The target is the PTS system glucose-specific EIIA component.

Target sequence: MGLFSKKIQIKAPINGKLIDITEVKDEAFSSKALGDGMAIIPSEGKVYAPVDGEVITMIDTNHAIGLLAGGVEILIHIGMDTVRLGGKYFKAHVKEGDKVKAGTLLIEFEKEEVEKEYDITSPIIISNYSELKSLTKTDPREVNTTEIIMTAVK

Starting minibinder: FEEEKRFVKEMKKRINKILQILKDYSENNPIDEELARIIGLAYGVKDAIGILNILVKYQEKRKKKRSTKKQQEKIKKKMKELEKDVKELLQ

Predicted structure:
Amino acid sequence: MGLFSKKIQIKAPINGKLIDITEVKDEAFSSKALGDGMAIIPSEGKVYAPVDGEVITMIDTNHAIGLLAGGVEILIHIGMDTVRLGGKYFKAHVKEGDKVKAGTLLIEFEKEEVEKEYDITSPIIISNYSELKSLTKTDPREVNTTEIIMTAVK
Amino acid sequence: FEEEKRFVKEMKKRINKILQILKDYSENNPIDEELARIIGLAYGVKDAIGILNILVKYQEKRKKKRSTKKQQEKIKKKMKELEKDVKELLQ
Repeated sequence: MGLFSKKIQIKAPINGKLIDITEVKDEAFSSKALGDGMAIIPSEGKVYAPVDGEVITMIDTNHAIGLLAGGVEILIHIGMDTVRLGGKYFKAHVKEGDKVKAGTLLIEFEKEEVEKEYDITSPIIISNYSELKSLTKTDPREVNTTEIIMTAVK
Repeated sequence: FEEEKRFVKEMKKRINKILQILKDYSENNPIDEELARIIGLAYGVKDAIGILNILVKYQEKRKKKRSTKKQQEKIKKKMKELEKDVKELLQ
């Protein structure tokens, strides 16, 4: 029993349709090789911080971001194969080292342009889920960014 | 962490160079099925390097003794896979 078990409530970072990570087409994500989690099929091209935390890395093409909140490692990857865009259609609003609060805008992307060529399903991965006491995932459904989609207990 | 950080930096440099070569080639030559596959692999490797960088940065931020053996093994496995993929692209 930890004297300070930390409970981190993870909100949807993107408005859209929430699905389980096993439903993602790319096996690198759906196999849970990178971690357990969920994914969202975006309805809008804005990505918000799902937690109060710190930006650990913004990928230079702005399609993926790593956050750290109370020892919980959160990776958000926007779309499948979107690295091929080389940052086209993506705009970062934060940088490595920034402290953020849930609801802080992290990334904007031109959803309509991106989805012309790429699957925009966006994984939300807890890369250190094996170190958690528990990771509770909610049911697949339509979500907005105020809704909790996962709860991590460390 | 210095070894993993150095690996990421070097692999990023190599993959960006490979992608530039492929881009230059494809401007003057038709993109057949084989070339399309090679380009796809190169971009896949670039994305994996970016993700590996995030994982390494987590490890650095959380200090050595908090990383589990499983997290360290995951990073090492990823590094080995990337090294193999980059080697194939350079042939």

All structures and binding effects here are computed estimates that would need confirming in the lab.

Is predicted binding increased, decreased or unchanged by the binder mutations Tyr43→Ile + Ile51→Trp + Lys74→Ala?

Result: Decreased, by a lot. On the binder's second helix, Trp51 keeps isoleucine's contacts with target Leu34 and His77 and adds Phe29 and Leu75. But Ile43 loses tyrosine's hold on target Val83, and Ala74 cannot make lysine's hydrogen bonds to the target backbone at Leu34 and Ser127. These losses may outweigh the extra packing. The starting design stays.

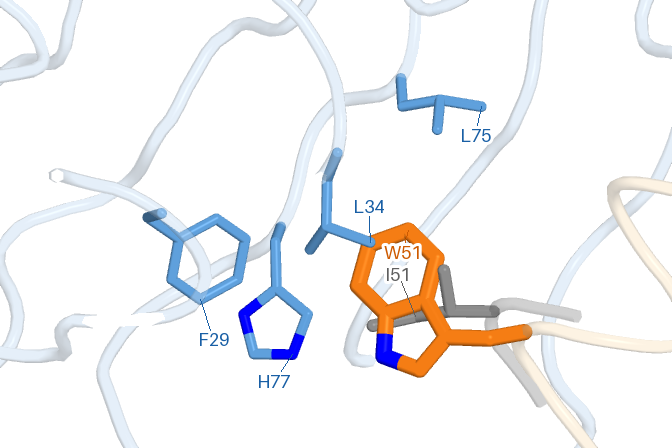
Ile51→Trp beside target Phe29, Leu34, Leu75 and His77, with the old side chain gray, the new one orange and target residues blue. In every panel, a dashed line is a polar contact in that particular model; the description keeps to bonds found in a majority of the models.

Does Tyr58→Arg + Lys61→Glu + Thr68→Ile leave predicted binding unchanged?

Result: No, it falls sharply. The candidate cannot be placed reliably on the target, so only the old contacts offer clues. Binder Tyr58 lies against a largely nonpolar patch including target Ile56, Leu67 and Leu68, plausibly a poor home for arginine. Glu61 reverses a charge that pairs with target Glu54, and Ile68 replaces a loop threonine resting on target Glu131.

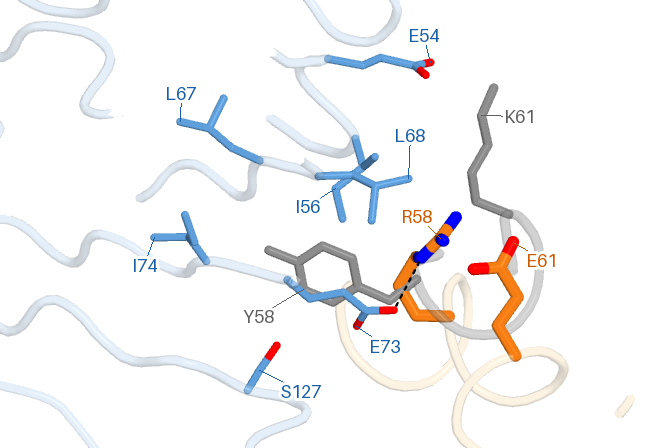
Tyr58→Arg and Lys61→Glu, with target residues including Glu54, Ile56, Leu68 and Glu73.

Relative to the starting design, would Asp47→Ser + Ser67→Arg be expected to raise or lower binding?

Result: Lower it, most likely by a wide margin. Binder Asp47 hydrogen-bonds to target His63 and His77, while the shorter serine keeps only the packing on target Val83. Loop position 67 has little contact before or after, so the lost histidine bonds are the likelier cause.

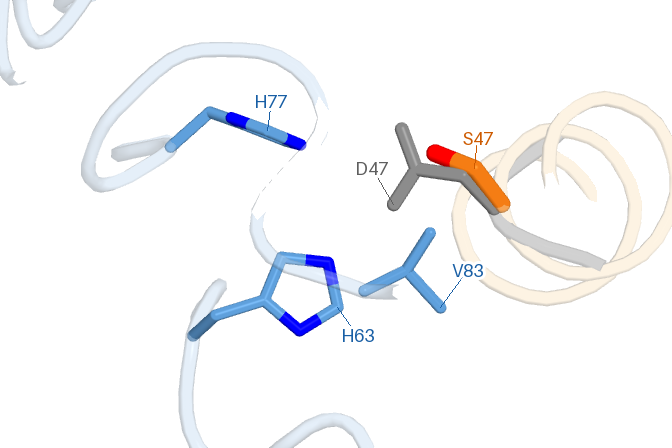
Asp47→Ser beside target His63, His77 and Val83.

Would Gly50→Phe + Arg62→Lys make a stronger or weaker predicted binder?

Result: Much weaker, with no dependable model of the complex. Binder Gly50 just grazes target Ile59, and there may be no room for a phenyl ring. Lys62 keeps the positive charge but might not reproduce arginine's salt bridges to target Glu73 and Glu131. The two effects cannot be separated.

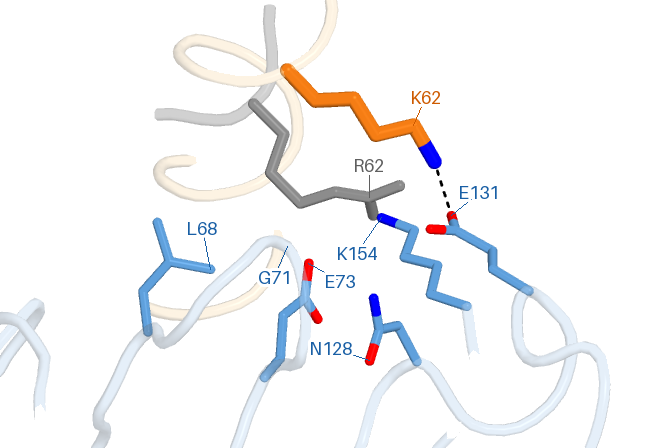
Arg62→Lys, with target residues including Leu68, Glu73, Glu131 and Lys154.

How would you classify computed binding after Leu55→Ile + Tyr58→Arg + Lys78→Ala: increased, decreased or unchanged?

Result: Greatly decreased, and the binding geometry is again uncertain. In the starting binder, Leu55 only brushes target Leu34 and Ser127, and Lys78 has no stable partner. Suspicion falls on Arg58, which replaces a well-packed aromatic ring with a flexible, charged chain and now appears in two poor candidates.

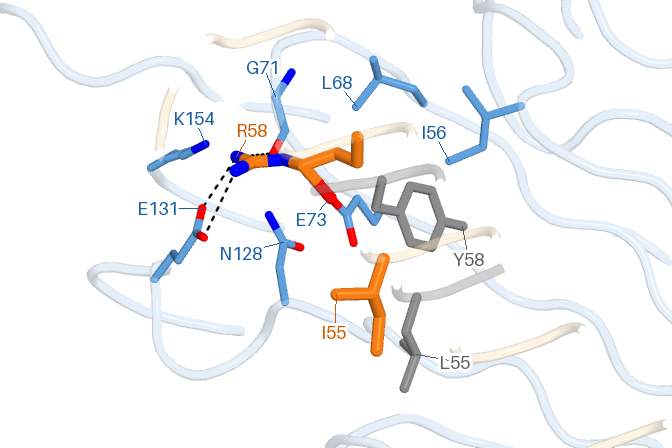
Tyr58→Arg and Leu55→Ile, with target residues including Ile56, Leu68 and Glu73.

Is modelled binding the same after Tyr58→Met + Gln71→Asp?

Result: No, it goes up. Met58 gives up tyrosine's hydrogen bonds to the backbone of target Leu67 and Ile74, but packs against Ile56, Gly66, Glu73 and Ile74. Binder Ile54 also gains contact with target Ala64 and Ile65, suggesting that a slimmer residue at 58 lets the helix settle closer. On the third helix, Asp71 loses glutamine's hydrogen bond to target Ser127 and sits near the like-charged Glu131, which looks unhelpful. Both mutations carry forward in the best design so far.

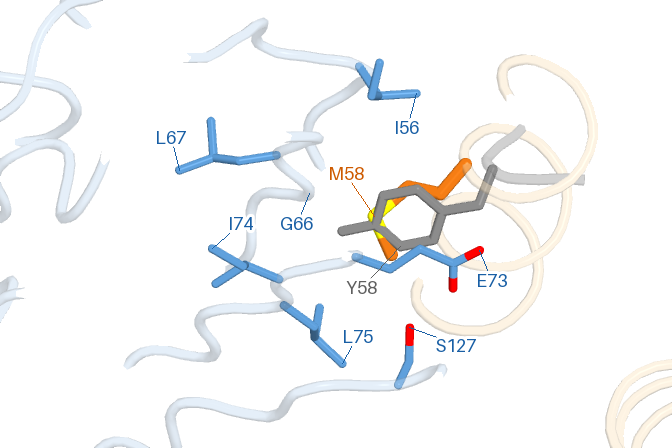
Tyr58→Met, with target residues including Ile56, Gly66, Leu67, Glu73 and Ile74.

Compared with the best design so far, should we expect Ile54→Leu + Met58→Tyr to raise or lower binding?

Result: Lower it, probably a great deal. Tyr58 recovers its backbone hydrogen bonds to target Leu67 and Ile74. Leu54, however, trades target Ile59, Ala64 and Ile65 for Ile56 and Gly66. Close nonpolar fit may matter more here than those hydrogen bonds, though either mutation could be responsible.

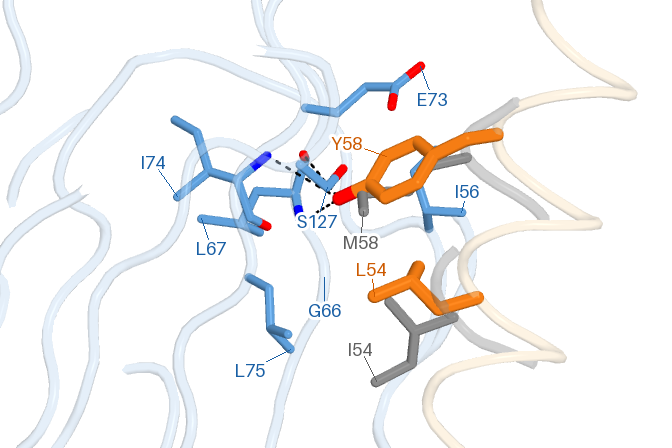
Met58→Tyr and Ile54→Leu, with target residues including Ile56, Gly66, Leu67 and Ile74.

If Ile39→Met + Asp47→Glu were made, would you predict a stronger or weaker binder?

Result: Weaker. Glu47 retains the hydrogen bonds to target His63 and His77, and Met39 loses only a glancing contact with target Arg84. Nearby, binder Ile51 shifts from target His77 to Leu75, and binder Lys46 gains a salt bridge to target Asp60. The longer acid may nudge the helix, but the contacts do not clearly explain the decline.

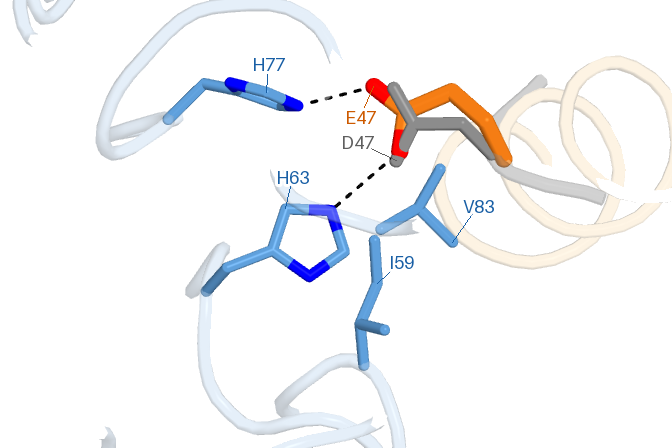
Asp47→Glu beside target Ile59, His63, His77 and Val83.

Increased, decreased or unchanged: where does Ile39→Leu + Lys46→Leu + Thr68→Ser leave predicted binding?

Result: Decreased substantially. Binder Lys46 leans on target Val83, a reminder that lysine's long carbon chain can pack, and leucine does not hold that contact. Ser68, a methyl group smaller than threonine, lets go of target Glu131. Position 39 still only skims target Arg84, so the lost packing is the more plausible explanation.

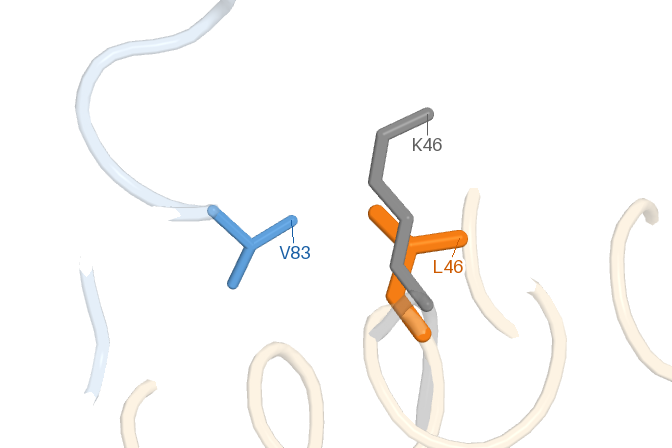
Lys46→Leu beside target Val83.

Does Tyr43→Trp + Lys61→Gln leave computed binding unchanged?

Result: Yes, about unchanged. Trp43 covers target Val83 and Arg84 as tyrosine does. Gln61 loses the salt bridge to target Glu54 but still lies against Ile56 and Leu68, so packing may count for more than charge there, unless the mutations offset each other. Neither is kept.

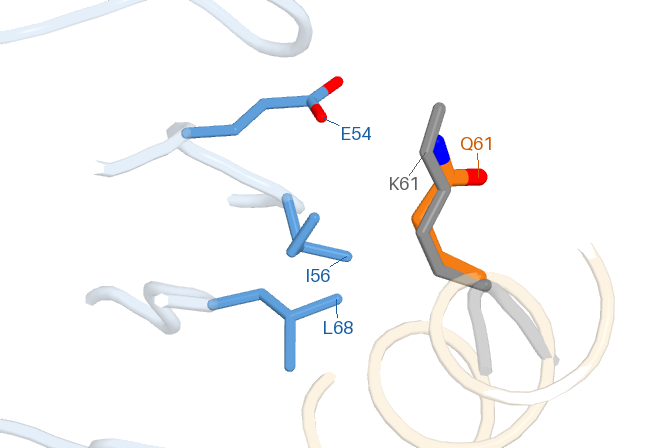
Lys61→Gln beside target Glu54, Ile56 and Leu68.

Would Ile51→Phe + Met58→Leu + Gln59→Arg be expected to raise or lower binding relative to the best design so far?

Result: Lower it, most likely. Phe51 adds contact with target Phe29 and Leu75, Arg59 forms a salt bridge with target Glu73, and Leu58 moves from target Gly66 and Ile74 to Leu68 and Leu75. Meanwhile, binder Ile54 loses target Ala64 and Ile65. One reading is that a bulky ring at 51 props the helix away from its closer fit.

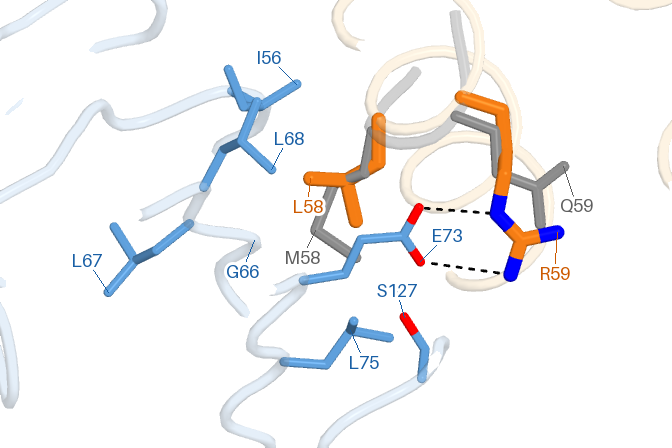
Met58→Leu and Gln59→Arg, with target residues including Ile56, Leu68, Glu73 and Leu75.

With Lys46→Val + Asp47→Ser + Arg62→Thr, is the binder predicted to be stronger or weaker?

Result: Far weaker. Val46 still touches target Val83. Thr62 replaces arginine's salt bridges with a hydrogen bond to target Glu73, which also pairs with binder Arg66. Ser47 again drops the bonds to target His63 and His77, and binder Ile54 slips off target Ala64 and Ile65. Serine's earlier showing makes it the leading suspect.

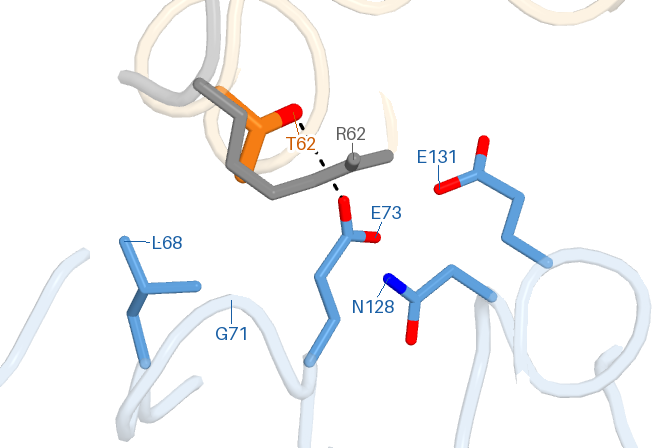
Arg62→Thr, with target residues including Leu68, Glu73 and Glu131.

Would you class predicted binding after Lys61→Arg + Ser67→Thr + Asp71→Asn as increased, decreased or unchanged?

Result: Essentially unchanged. Arg61 preserves the salt bridge to target Glu54 and the packing on Ile56 and Leu68, but approaches the target's positive Lys99. Asn71 turns a like-charge encounter with target Glu131 into a hydrogen bond, and Thr67 grazes the same residue. These effects may be small or may cancel, and the candidate is set aside.

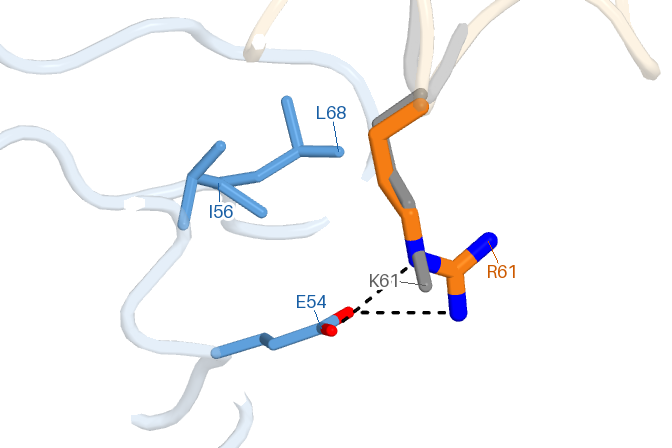
Lys61→Arg beside target Glu54, Ile56 and Leu68.

Does modelled binding stay the same with Leu55→Ile + Met58→Leu + Arg62→Thr?

Result: No, it rises. Leu58 sits against target Ile56, Gly66 and Glu73, while Ile55 only brushes target Leu34. Thr62 gives up arginine's salt bridges but stays on target Leu68 and hydrogen-bonds to Glu73. The shorter side chain may make room for the binder's loop residue Arg66, which gains a salt bridge to target Glu73 and packs against Asn128.

Leu58 and Thr62 each appear in an earlier, poorer candidate, so their companions seem to matter. No single mutation can take the credit, and all three join the best design so far.

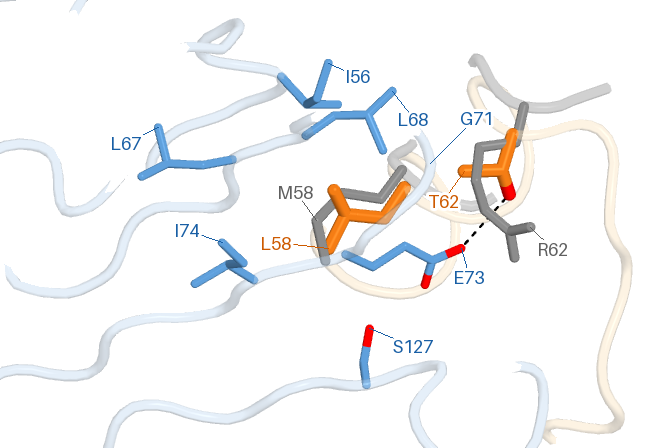
Met58→Leu and Arg62→Thr, with target residues including Ile56, Leu68 and Glu73.

Against this updated design, is Ile39→Trp + Thr62→Val expected to raise or lower binding?

Result: Lower it, most likely by a lot. Valine has threonine's shape without the hydroxyl, so it keeps the packing on target Leu68 and Glu73 but loses the hydrogen bond. Binder Arg66 also loses a salt bridge to target Glu131. This suggests that 62 needs a polar group, although Trp39, which finds no lasting target contact, could contribute indirectly.

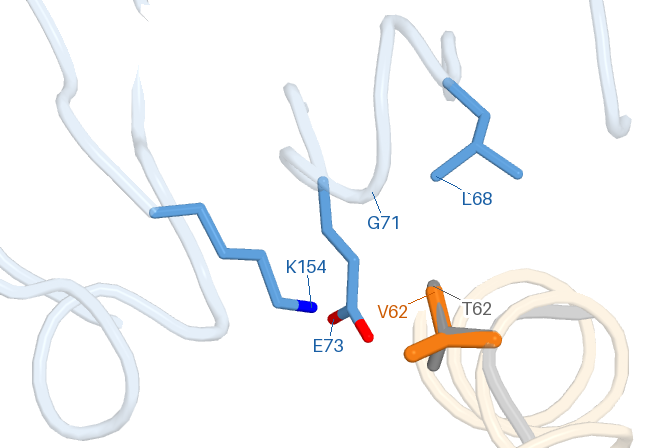
Thr62→Val beside target Leu68, Gly71, Glu73 and Lys154.

Would you expect a stronger or weaker binder from Arg14→Glu + Ile55→Leu + Thr62→Arg?

Result: Weaker, by prediction. Arg62 regains its salt bridges to target Glu73 and Glu131 but comes near the target's positive Lys154. Binder Arg66 loses its bridge to target Glu73 and its packing on Asn128 and Glu131, as if the arginines compete for one acidic patch. Leu55 makes only faint contact, and position 14 on the first helix has no steady partner on the target.

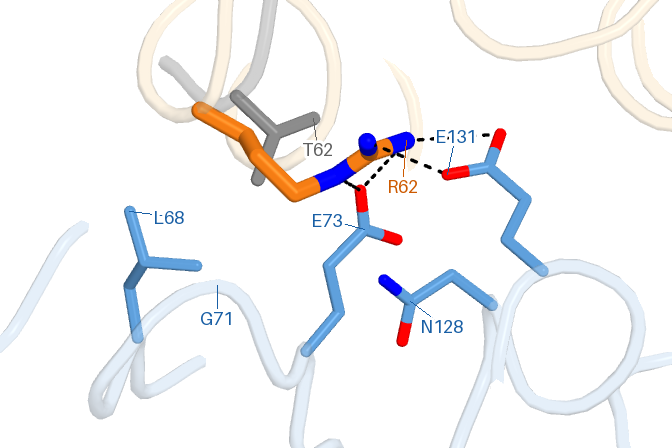
Thr62→Arg, with target residues including Glu73, Asn128 and Glu131.

Is computed binding increased, decreased or unchanged by Lys17→Glu + Gln20→Lys + Gln59→Met?

Result: Decreased steeply. Binder positions 17 and 20 make no consistent target contact before or after, and 59 only skims target Glu73 either way, so their own contacts do not explain it. The effect may be indirect: binder Lys61 and Arg66 lose their salt bridges to target Glu54 and Glu73, respectively, although binder Lys63 gains one to target Glu131.

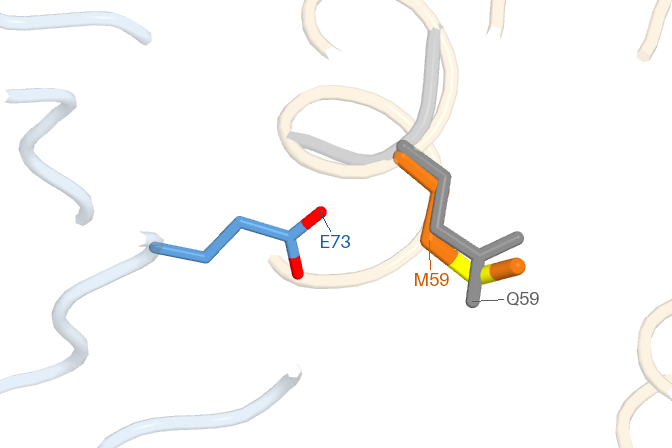
Gln59→Met beside target Glu73.

Does Gly50→Gln + Ile51→Tyr + Lys64→Tyr leave predicted binding where it is?

Result: No, it drops heavily, and no trustworthy bound arrangement emerges. Replacing binder Lys64 removes a like charge near target Lys154, which might seem helpful. But the other mutations add bulk where binder Gly50 approaches target Ile59 and binder Ile51 meets target Leu34 and His77, so crowding is a reasonable guess.

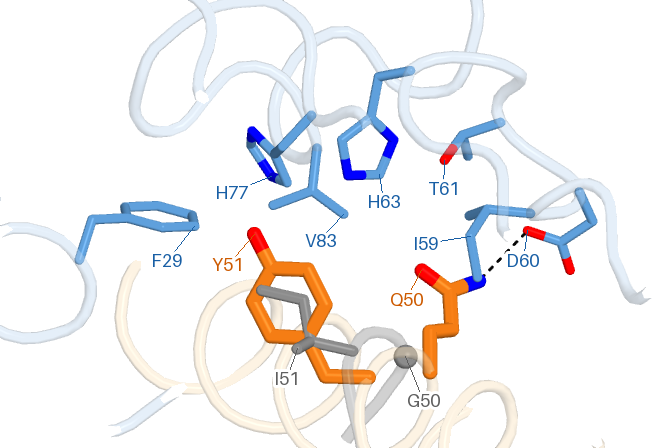
Ile51→Tyr and Gly50→Gln, with target residues including Phe29, Ile59, His63 and His77.

The best design overall carries Leu55→Ile + Tyr58→Leu + Arg62→Thr + Gln71→Asp relative to the start. It is predicted to bind far better than the starting design, and its interface is modelled with confidence.

Final sequence: FEEEKRFVKEMKKRINKILQILKDYSENNPIDEELARIIGLAYGVKDAIGILNIIVKLQEKTKKKRSTKKDQEKIKKKMKELEKDVKELLQ

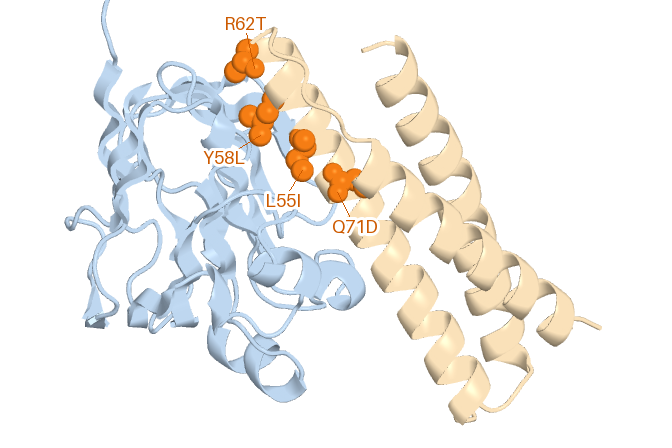
The whole final complex, with the target pale blue, the binder pale orange and side chains that differ from the start as orange spheres.

So what does this target want from a binder? The predictions favor an interface carried by the second helix, with aspartate at 47 to hydrogen-bond to target His63 and His77. They favor medium-sized nonpolar side chains along its middle: Ile51 against target Leu34 and His77, Ile54 against target Thr57, Ala64, Ile65 and Leu75, and leucine or methionine at 58 against target Ile56 and Gly66.

At one end, an aromatic residue at binder position 43 covers target Val83 and Arg84, with binder Lys46 also resting on Val83. Toward the other, binder Lys57 pairs with target Glu96, and a long polar side chain at 61 lies across target Ile56 and Leu68. A small hydrogen-bond donor at 62, threonine, meets target Glu73 while binder Arg66 bridges to target Glu73 and Glu131.

The predictions disfavor candidates with serine or glutamate at 47, bulk in place of Gly50, aromatic rings at 51, arginine at 58 or valine at 62. Because every candidate combines mutations, each of these preferences is an inference.